Engineer: The target is a bacterial ATP phosphoribosyltransferase, with this sequence: MKKNLSIALPTGRLLKKIVELLKEKGILEEDYEKLSKSRKLIFERNGFRLILAKPFDIPIYVSRRAADLGIAGNDVIWERKEDVYEIADLGIGKCELVLAAPADKGLSFEKELLWGKKLGTKYPKIAEDFLNYQGIQMDIVKLYGSVEIAPLVNLVDVILDLKETGRTLKENNLVIIKTIAQVSARLIVNPVCYKNRTNEILEIASLLEGSETN

The starting minibinder is: MAHYGILVRKSEDGKQLIADILLNYIAVERIRRNPDGTLEEPERLRDGMDDEILQEYYLIAKDILQKRLNR

Backbone model:
């Protein structure tokens, strides 16, 4: 008898919609409110082992097979660079990864204007890869949070950050100078698990993909 | 150091399954599966990926596209 597949689920902003999806698809029976009152971080439901973990840890849980599957935003997946496959887009947590700058500084996405400027971000690996691909040299400053205030206090010139509605950027007099990528929750899998249990994994991918928005 | 990836998703109209092979978060090759299960010829979107690495990701993408169920 095969072991139950495990799924690492991110705590934080995505969890409610993920729980709603899993309940809709029969993997969970409780709603988010009931689940959030529990103190258990690992539990079994309907033939799955579910593991709650911090979003930035999800990729390493999957790559080192602490979990077979995981759900994480592609911003996290790309920043962590773990050896995993992205096998479905769940359509949950849609937002954009953007470069933004103060409106009054006249910056645009042009190599000559950005060269040598400071870029503040929670995502230094994505920033480095993107700038290298574009051929732009910037001084990357890693920030752990409150990225939007960094240009206002002259810590950096530009930020790379998530934008959902743009309200926070607008309220802080920031304008988008480049949209880098679309972000959403993705289903990831350990490569060895994919090869060993392909049909099961792909059935789960089909079950979870895009169902929320349709 | 280069970042390599794959993303499998539905097309905007929901009729095709798409696999994008990524180099540094930019799609370099795209493979589409039609509703009847046939795969279109791969579309090269950009140059720059090592041919052996591209072939490895293409085989994974093709396997996923051929085996993925419609739901």
């Amino acid at each position: 008898m095969k072991k139950n597949l495990s799924i690492a689920l991110p705590t934080g902003r995505l969890l409610k919609k993920i729980v709603e999806l899993l309940k809709e698809k029969g993997i969970l029976e409780e709603d988010y409110e009931k689940l959030s009152k529990s103190r258990k971080l690992i539990f079994e439901r309907n033939g799955f082992r579910l593991i709650l973990a911090k979003p930035f840890d999800i990729p390493i849980y999957v790559s080192r097979r602490a979990a077979d599957l995981g759900i994480a935003g592609n911003d996290v997946i790309w920043e962590r660079k773990e050896d995993v496959y992205e096998i479905a887009d769940l359509g949950i947590g849609k937002c954009e990864l953007v470069l933004a700058a103060p409106a009054d500084k006249g910056l645009s996405f042009e190599k000559e204007l950005l060269w040598g400027k400071k870029l503040g971000t929670k995502y230094p690996k994505i920033a480095e890869d993107f700038l290298n691909y574009q051929g732009i040299q910037m001084d990357i400053v890693k920030l752990y949070g409150s990225v939007e205030i960094a240009p206002l206090v002259n810590l950096v010139d530009v930020i790379l950050d998530l934008k959902e509605t743009g309200r926070t950027l607008k309220e802080n007099n920031l304008v988008i100078i480049k949209t880098i990528a679309q972000v959403s929750a993705r289903l990831i899998v350990n490569p060895v698990c994919y090869k060993n249990r392909t049909n099961e994994i792909l059935e789960i991918a089909s079950l979870l993909e895009g169902s929320e928005t349709n | 150091m280069a970042h390599y990836g794959i993303l499998v998703r539905k097309s905007e109209d929901g009729k095709q399954l798409i696999a994008d092979i990524l180099l540094n978060y930019i799609a370099v090759e795209r493979i589409r599966r039609n509703p009847d299960g046939t795969l279109e010829e791969p579309e090269r979107l950009r140059d720059g990926m090592d041919d052996e690495i591209l072939q490895e990701y293409y085989l994974i993408a093709k396997d996923i596209l051929q085996k993925r169920l419609n739901r």

Analyst: All structures and binding effects here are model predictions, not experimental findings.

Engineer: How does the binder's Arg68Glu mutant rank against the starting design, our reference?

Analyst: Below it in predicted binding. Arg68, in the binder's tail loop, hydrogen-bonds to target Ile87, Ala205 and Ser206 and forms a salt bridge with Glu209. The mutant has no reliable pose, plausibly because glutamate brings a repelling charge toward Glu209.

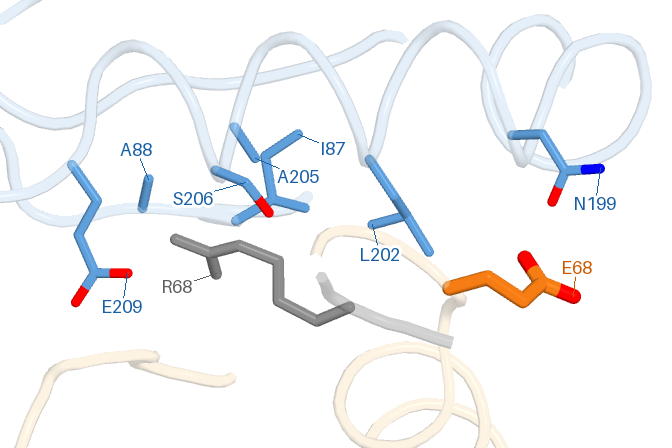
Arg68Glu overlaid on the reference pose near target Ile87 and Glu209, with the old side chain gray, the new one orange and target residues blue. Dashes in these pictures mark polar contacts in a single prediction; the text counts only contacts that most of the models share.

Engineer: Does His3Tyr+Ile60Trp+Ile64Phe damage the interface?

Analyst: Yes, predicted binding suffers. The binder's loop residue His3 rests against target Lys81, while its helix sets Ile60 against target Tyr85 and Ile64 against Tyr194. Larger aromatics may crowd these sites, but the placement is too uncertain to single one out.

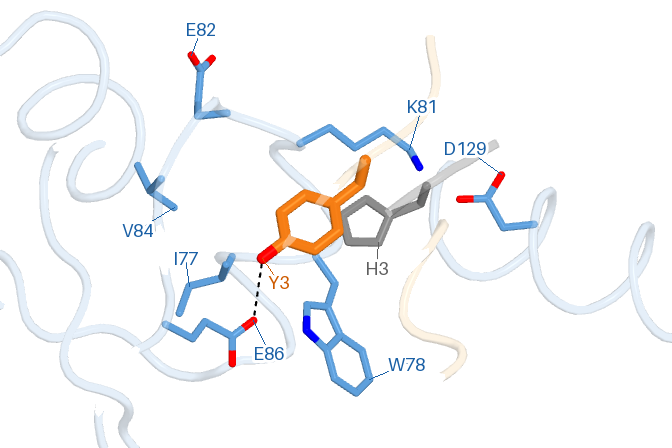
His3Tyr near target Trp78, Lys81 and Glu82.

Engineer: Is Lys10Asn+Ile64Leu+Arg68Thr a better binder than the reference?

Analyst: No, it's predicted to be poorer, without a dependable pose. Lys10, on the binder's first strand, meets target Glu209, as does binder Arg68. Shorter, neutral replacements remove positive charge near that acid, although the helix edit could also be responsible.

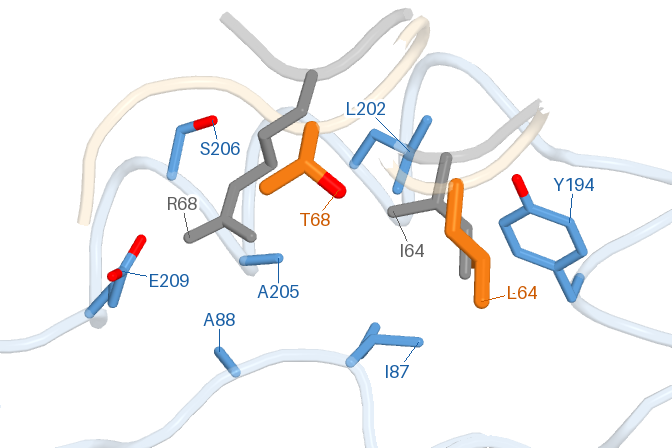
Arg68Thr and Ile64Leu overlaid on the reference pose near target Tyr194 and Glu209.

Engineer: Where does Ile64Leu rank alone?

Analyst: Below the reference, with no well-defined predicted pose. Leucine is just as large and similarly hydrophobic but branches farther out, so the fit against target Tyr194 probably depends on shape. This edit could by itself explain the previous result.

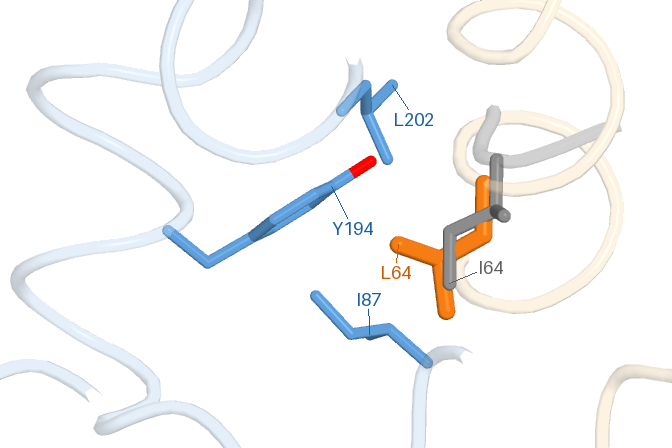
Ile64Leu overlaid on the reference pose near target Ile87, Tyr194 and Leu202.

Engineer: Does Tyr25Gly hurt binding?

Analyst: No, it's predicted to help greatly, and becomes the reference. The binder's loop tyrosine lies against target Trp78 and Asp129, hydrogen-bonding to both; glycine only grazes Trp78. Binder Arg68 also loses its bond to target Ala205. However, binder His3 gains bonds to the backbone of target Lys81 and Glu82, and binder Asn24 a backbone bond to Trp78. Removing the ring perhaps lets these loops settle better.

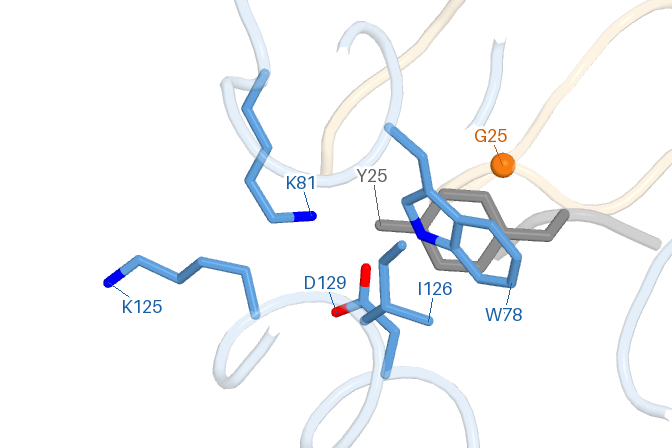
Tyr25Gly near target Trp78, Lys81 and Asp129.

Engineer: Does Ile6Met+Val8Leu+Asn24Arg bind better?

Analyst: No, it's predicted to be far poorer and has no reliable placement. In the reference, the binder's first strand pairs backbone to backbone with the target: Ile6 with Glu86, and Val8 with Glu86 and Ala88. Losing these strand-favoring, beta-branched residues may unsettle the pairing, though replacing loop residue Asn24 beside target Trp78 and Asp129 could matter too.

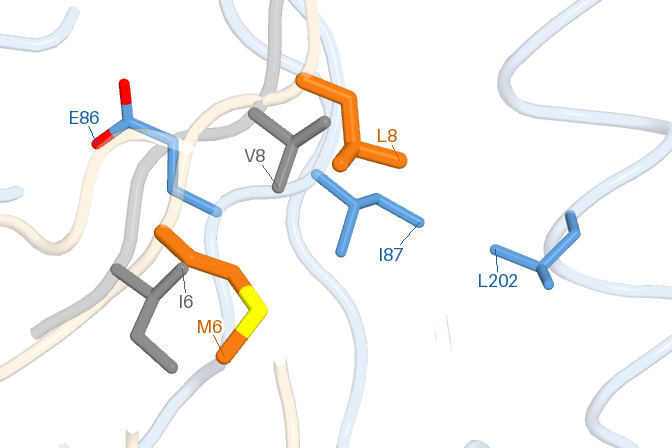
Val8Leu and Ile6Met near target Glu86 and Ile87.

Engineer: How does Leu7Met+Arg46Glu rank?

Analyst: Above the reference in the predictions, so both edits carry forward. On the binder's first strand, methionine keeps leucine's contact with target Glu86 but loses Arg186. In a binder loop, Glu46 still lies against target Tyr133 and adds a hydrogen bond to it. That bond may help, but neither edit is isolated.

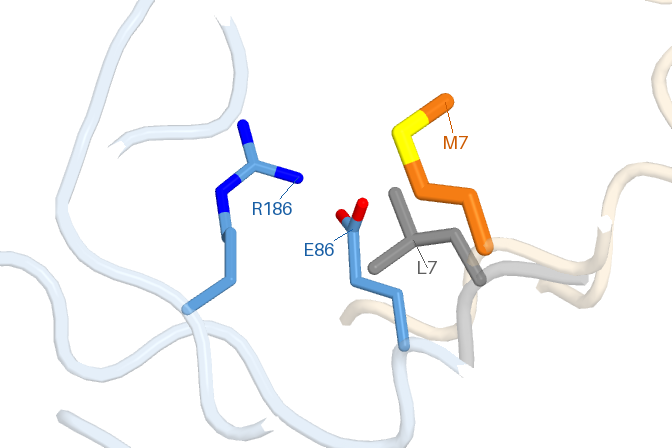
Leu7Met near target Glu86 and Arg186.

Engineer: Does His3Phe+Gly25Arg+Arg71Phe damage the interface?

Analyst: Yes, modelled binding suffers. Binder Phe3 still touches target Lys81 but cannot make histidine's side-chain hydrogen bonds. At the binder's tip, Phe71 loses the salt bridge to target Glu203 and the contact with Ser206. Binder Arg25 gains contacts with target Trp78 and Ile126 and a salt bridge to Asp129, but these apparently don't compensate.

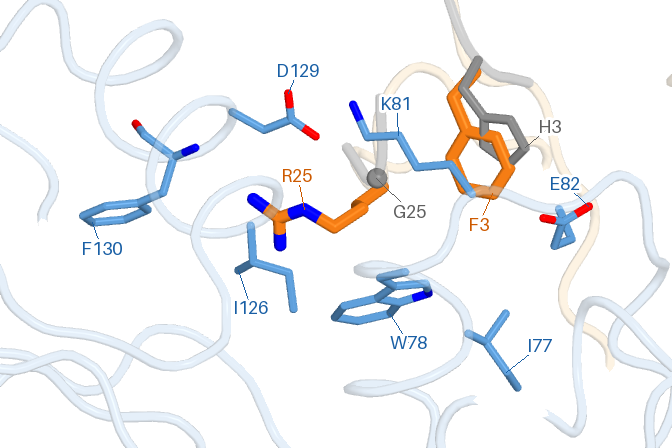
His3Phe and Gly25Arg near target Trp78, Lys81 and Asp129.

Engineer: Is His3Trp+Ile6Trp the better binder?

Analyst: No, it's expected to be much poorer, with no settled pose. One tryptophan replaces the histidine bonded to target Lys81 and Glu82; the other lands on the strand paired with target Glu86. Either may be too bulky.

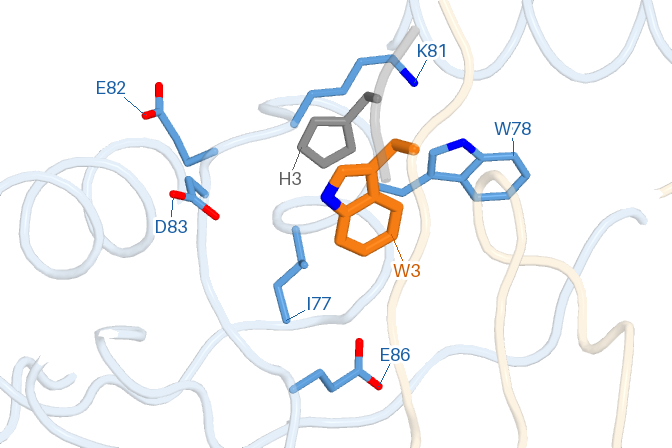
His3Trp near target Lys81, Glu82 and Glu86.

Engineer: Where does Asp63Ser+Arg68Pro stand?

Analyst: Far below the reference in predicted binding, and its placement is uncertain. Asp63, on the binder's helix, hydrogen-bonds to target Tyr194, which serine may not reach. Proline cannot reproduce arginine's bonds to target Ile87, Ser206 and Glu209, and may distort the tail.

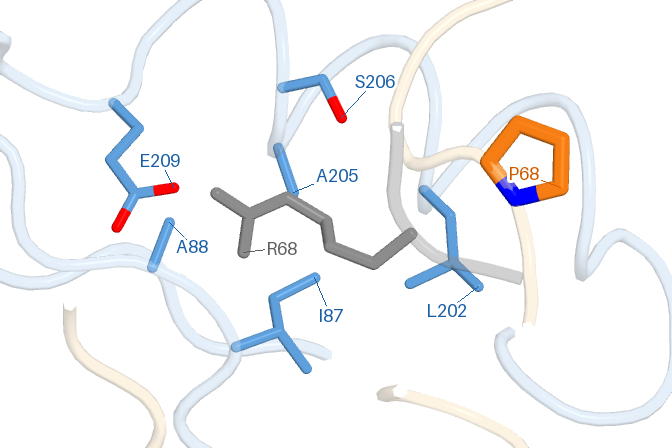
Arg68Pro overlaid on the reference pose near target Ile87, Ser206 and Glu209.

Engineer: Does His3Tyr+Ile26Arg+Arg68Met harm binding?

Analyst: Yes, severely, in the predictions. Binder Tyr3 reaches target Ile77 and Trp78 and bonds to Glu86, but gives up histidine's bonds to Lys81 and Glu82. Arg26, on the binder's third strand, keeps target Tyr133 but loses Trp78. Binder Met68 lies against target Leu202 and Ala205 with none of arginine's polar bonds. The new packing seems a poor trade.

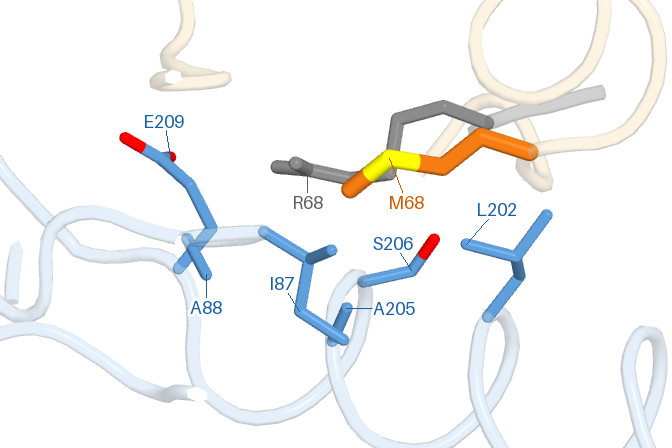
Arg68Met near target Leu202, Ala205 and Glu209.

Engineer: Does Lys67Trp+Leu69Tyr improve on the reference?

Analyst: No, it's predicted to be far poorer. Lys67, on the binder's helix, only skims the target, whereas tryptophan presses against target Leu202, Glu203 and Ser206. Tyr69 in the tail loses the backbone bond to Ser206. The binder shifts, and its His3 loses the bonds to target Lys81 and Glu82, suggesting that bulk here displaces distant contacts.

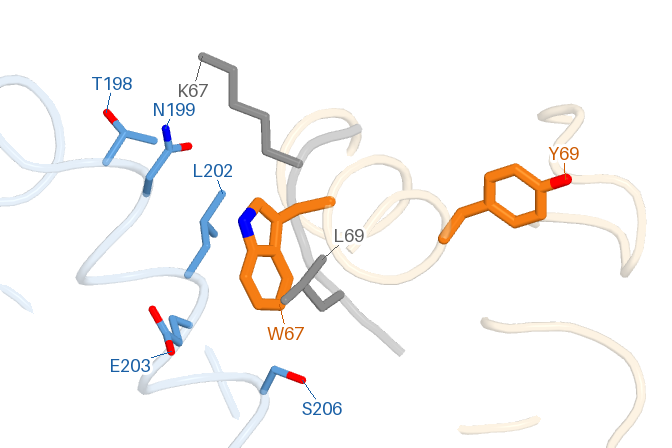
Lys67Trp and Leu69Tyr near target Leu202, Glu203 and Ser206.

Engineer: How does Glu46Arg+Arg71Lys rank?

Analyst: About level in predicted binding, so the reference stays. Binder Arg46 still touches target Tyr133 without the hydrogen bond, and binder Lys71 keeps target Ser206 without the Glu203 salt bridge. Neither bond looks essential, though a new one from binder Asn24 to target Lys81 may compensate.

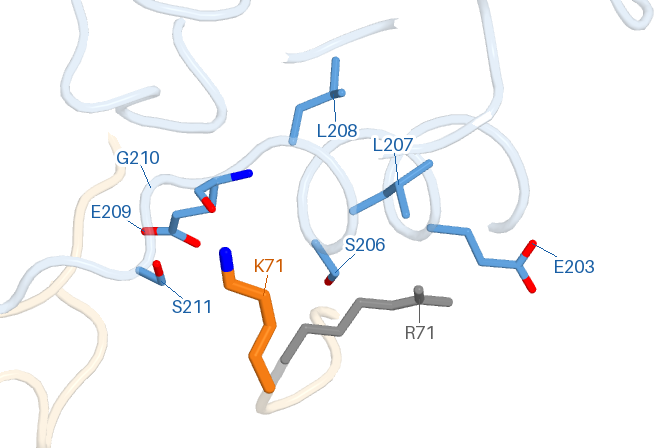
Arg71Lys near target Glu203 and Ser206.

Engineer: Does Glu12Gln+Leu17Val+Ile60Phe weaken the interface?

Analyst: Yes, predicted binding suffers badly, and no dependable pose emerges. The binder's loop residue Glu12 and second-strand Leu17 hardly reach the target, while its Ile60 sits against target Tyr85. Crowding by phenylalanine is plausible, but so is an effect on the binder's own fold.

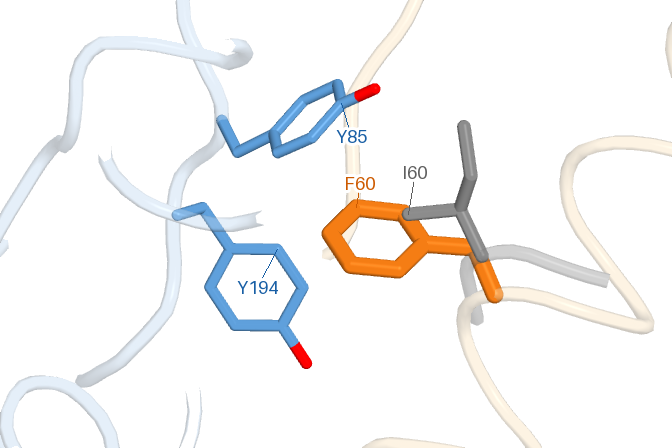
Ile60Phe near target Tyr85 and Tyr194.

Engineer: Is Met7Phe+Glu29Gln+Glu43Thr a better binder?

Analyst: Yes, it's predicted to be, and becomes the reference. Binder Phe7 extends methionine's contact with target Glu86 to Asp89 and Arg186. Binder Val8 gains a backbone bond to target Ala88, and binder Asn24 a bond to target Lys81. The ring plausibly covers the target's strands better. Binder positions 29, on the third strand, and 43, in a loop, make no lasting target contact before or after, but removing their charges may contribute.

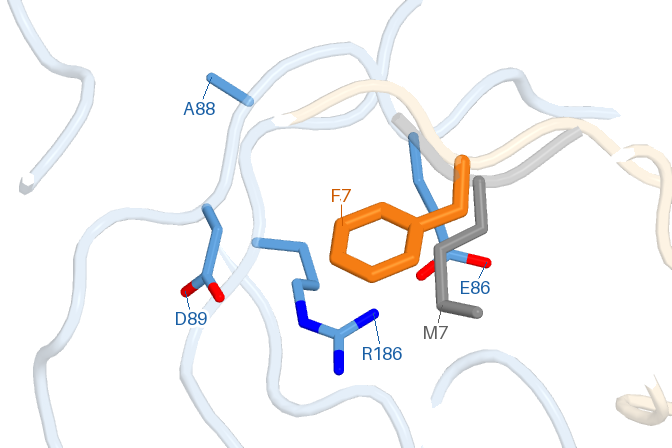
Met7Phe near target Glu86, Asp89 and Arg186.

Engineer: Where does Lys10Arg+Tyr57Gln+Arg68Gln rank?

Analyst: Roughly level in the predictions, so it isn't adopted. Binder Gln68 trades the Ile87 bond and Glu209 salt bridge for a bond to target Leu202's backbone. Binder Arg10 keeps target Glu209 and adds a bond to Gly210, while Gln57 on the binder's helix loses a faint contact with target Asp83. Binder Arg71 now bonds to target Ile87, so other arginines seem to cover for the lost one.

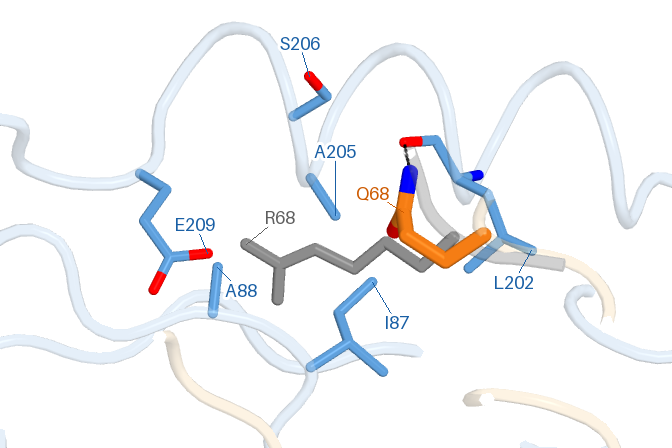
Arg68Gln near target Ile87, Leu202 and Glu209.

Engineer: Does Lys10Ile+Lys67Arg+Arg68Gln damage binding?

Analyst: Yes, the predicted loss is large, with no trustworthy pose. Binder Gln68 is tolerated in the previous mutant, but here position 10 also loses its charge near target Glu209, which may remove the compensation. An effect of binder Arg67, near target Thr198 and Leu202, can't be excluded.

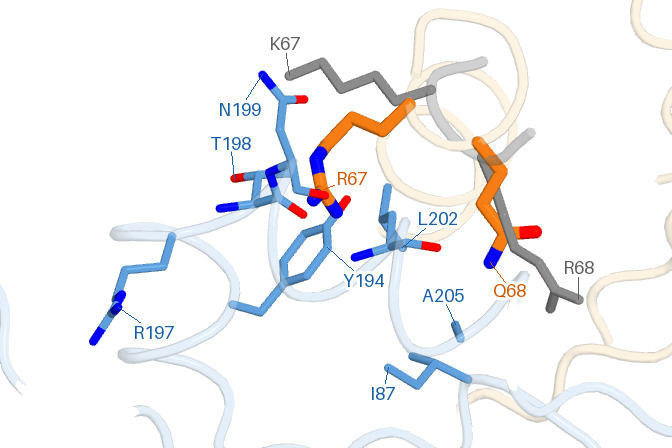
Arg68Gln and Lys67Arg overlaid on the reference pose near target Ile87, Thr198 and Leu202.

Engineer: Does Asn24Lys+Ile26Arg+Lys67Met bind better?

Analyst: No, it's predicted to be much poorer. Binder Lys24 loses target Lys81 and Asp129, and binder Arg26 loses target Tyr133. Binder Met67 gains contacts with target Leu202, Ala205 and Ser206, but the pose moves and binder His3 loses its bonds. As with tryptophan at 67, closer packing there accompanies displacement, though the other edits may cause it.

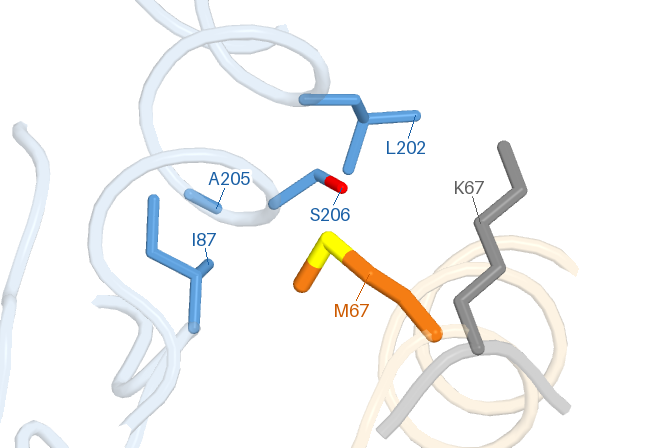
Lys67Met near target Leu202, Ala205 and Ser206, with the reference binder overlaid on the mutant's pose.

Engineer: Which design is best overall?

Analyst: The one carrying Leu7Phe+Tyr25Gly+Glu29Gln+Glu43Thr+Arg46Glu. It is predicted to bind far better than the start, with a confidently modelled interface, and its sequence is: MAHYGIFVRKSEDGKQLIADILLNGIAVQRIRRNPDGTLEEPTRLEDGMDDEILQEYYLIAKDILQKRLNR

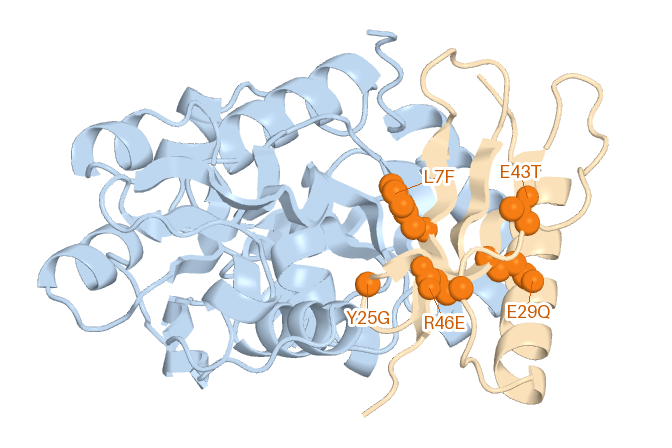
The whole final complex, with the target pale blue, the binder pale orange and side chains that differ from the start as orange spheres.

Engineer: What does this target want from a binder?

Analyst: The predictions favor a strand paired with target Glu86 and Ala88, with beta-branched residues at binder positions 6 and 8 and phenylalanine at 7. On the binder's helix, they favor isoleucines at 60 and 64 against target Tyr85 and Tyr194, with Asp63 bonding to Tyr194. Binder Gly25 gives the clearest single gain, apparently letting His3 and Asn24 engage the target's Trp78 to Glu82 stretch. Binder Ile26 covers target Tyr133, and positive charge at binder 10 or 68 suits target Glu209.

They disfavor glutamate at binder 68 and even leucine at 64. Aromatic replacements at 3, 6 and 60, arginine at 26 and large hydrophobics at 67 also look best avoided, although that evidence comes only from combined edits.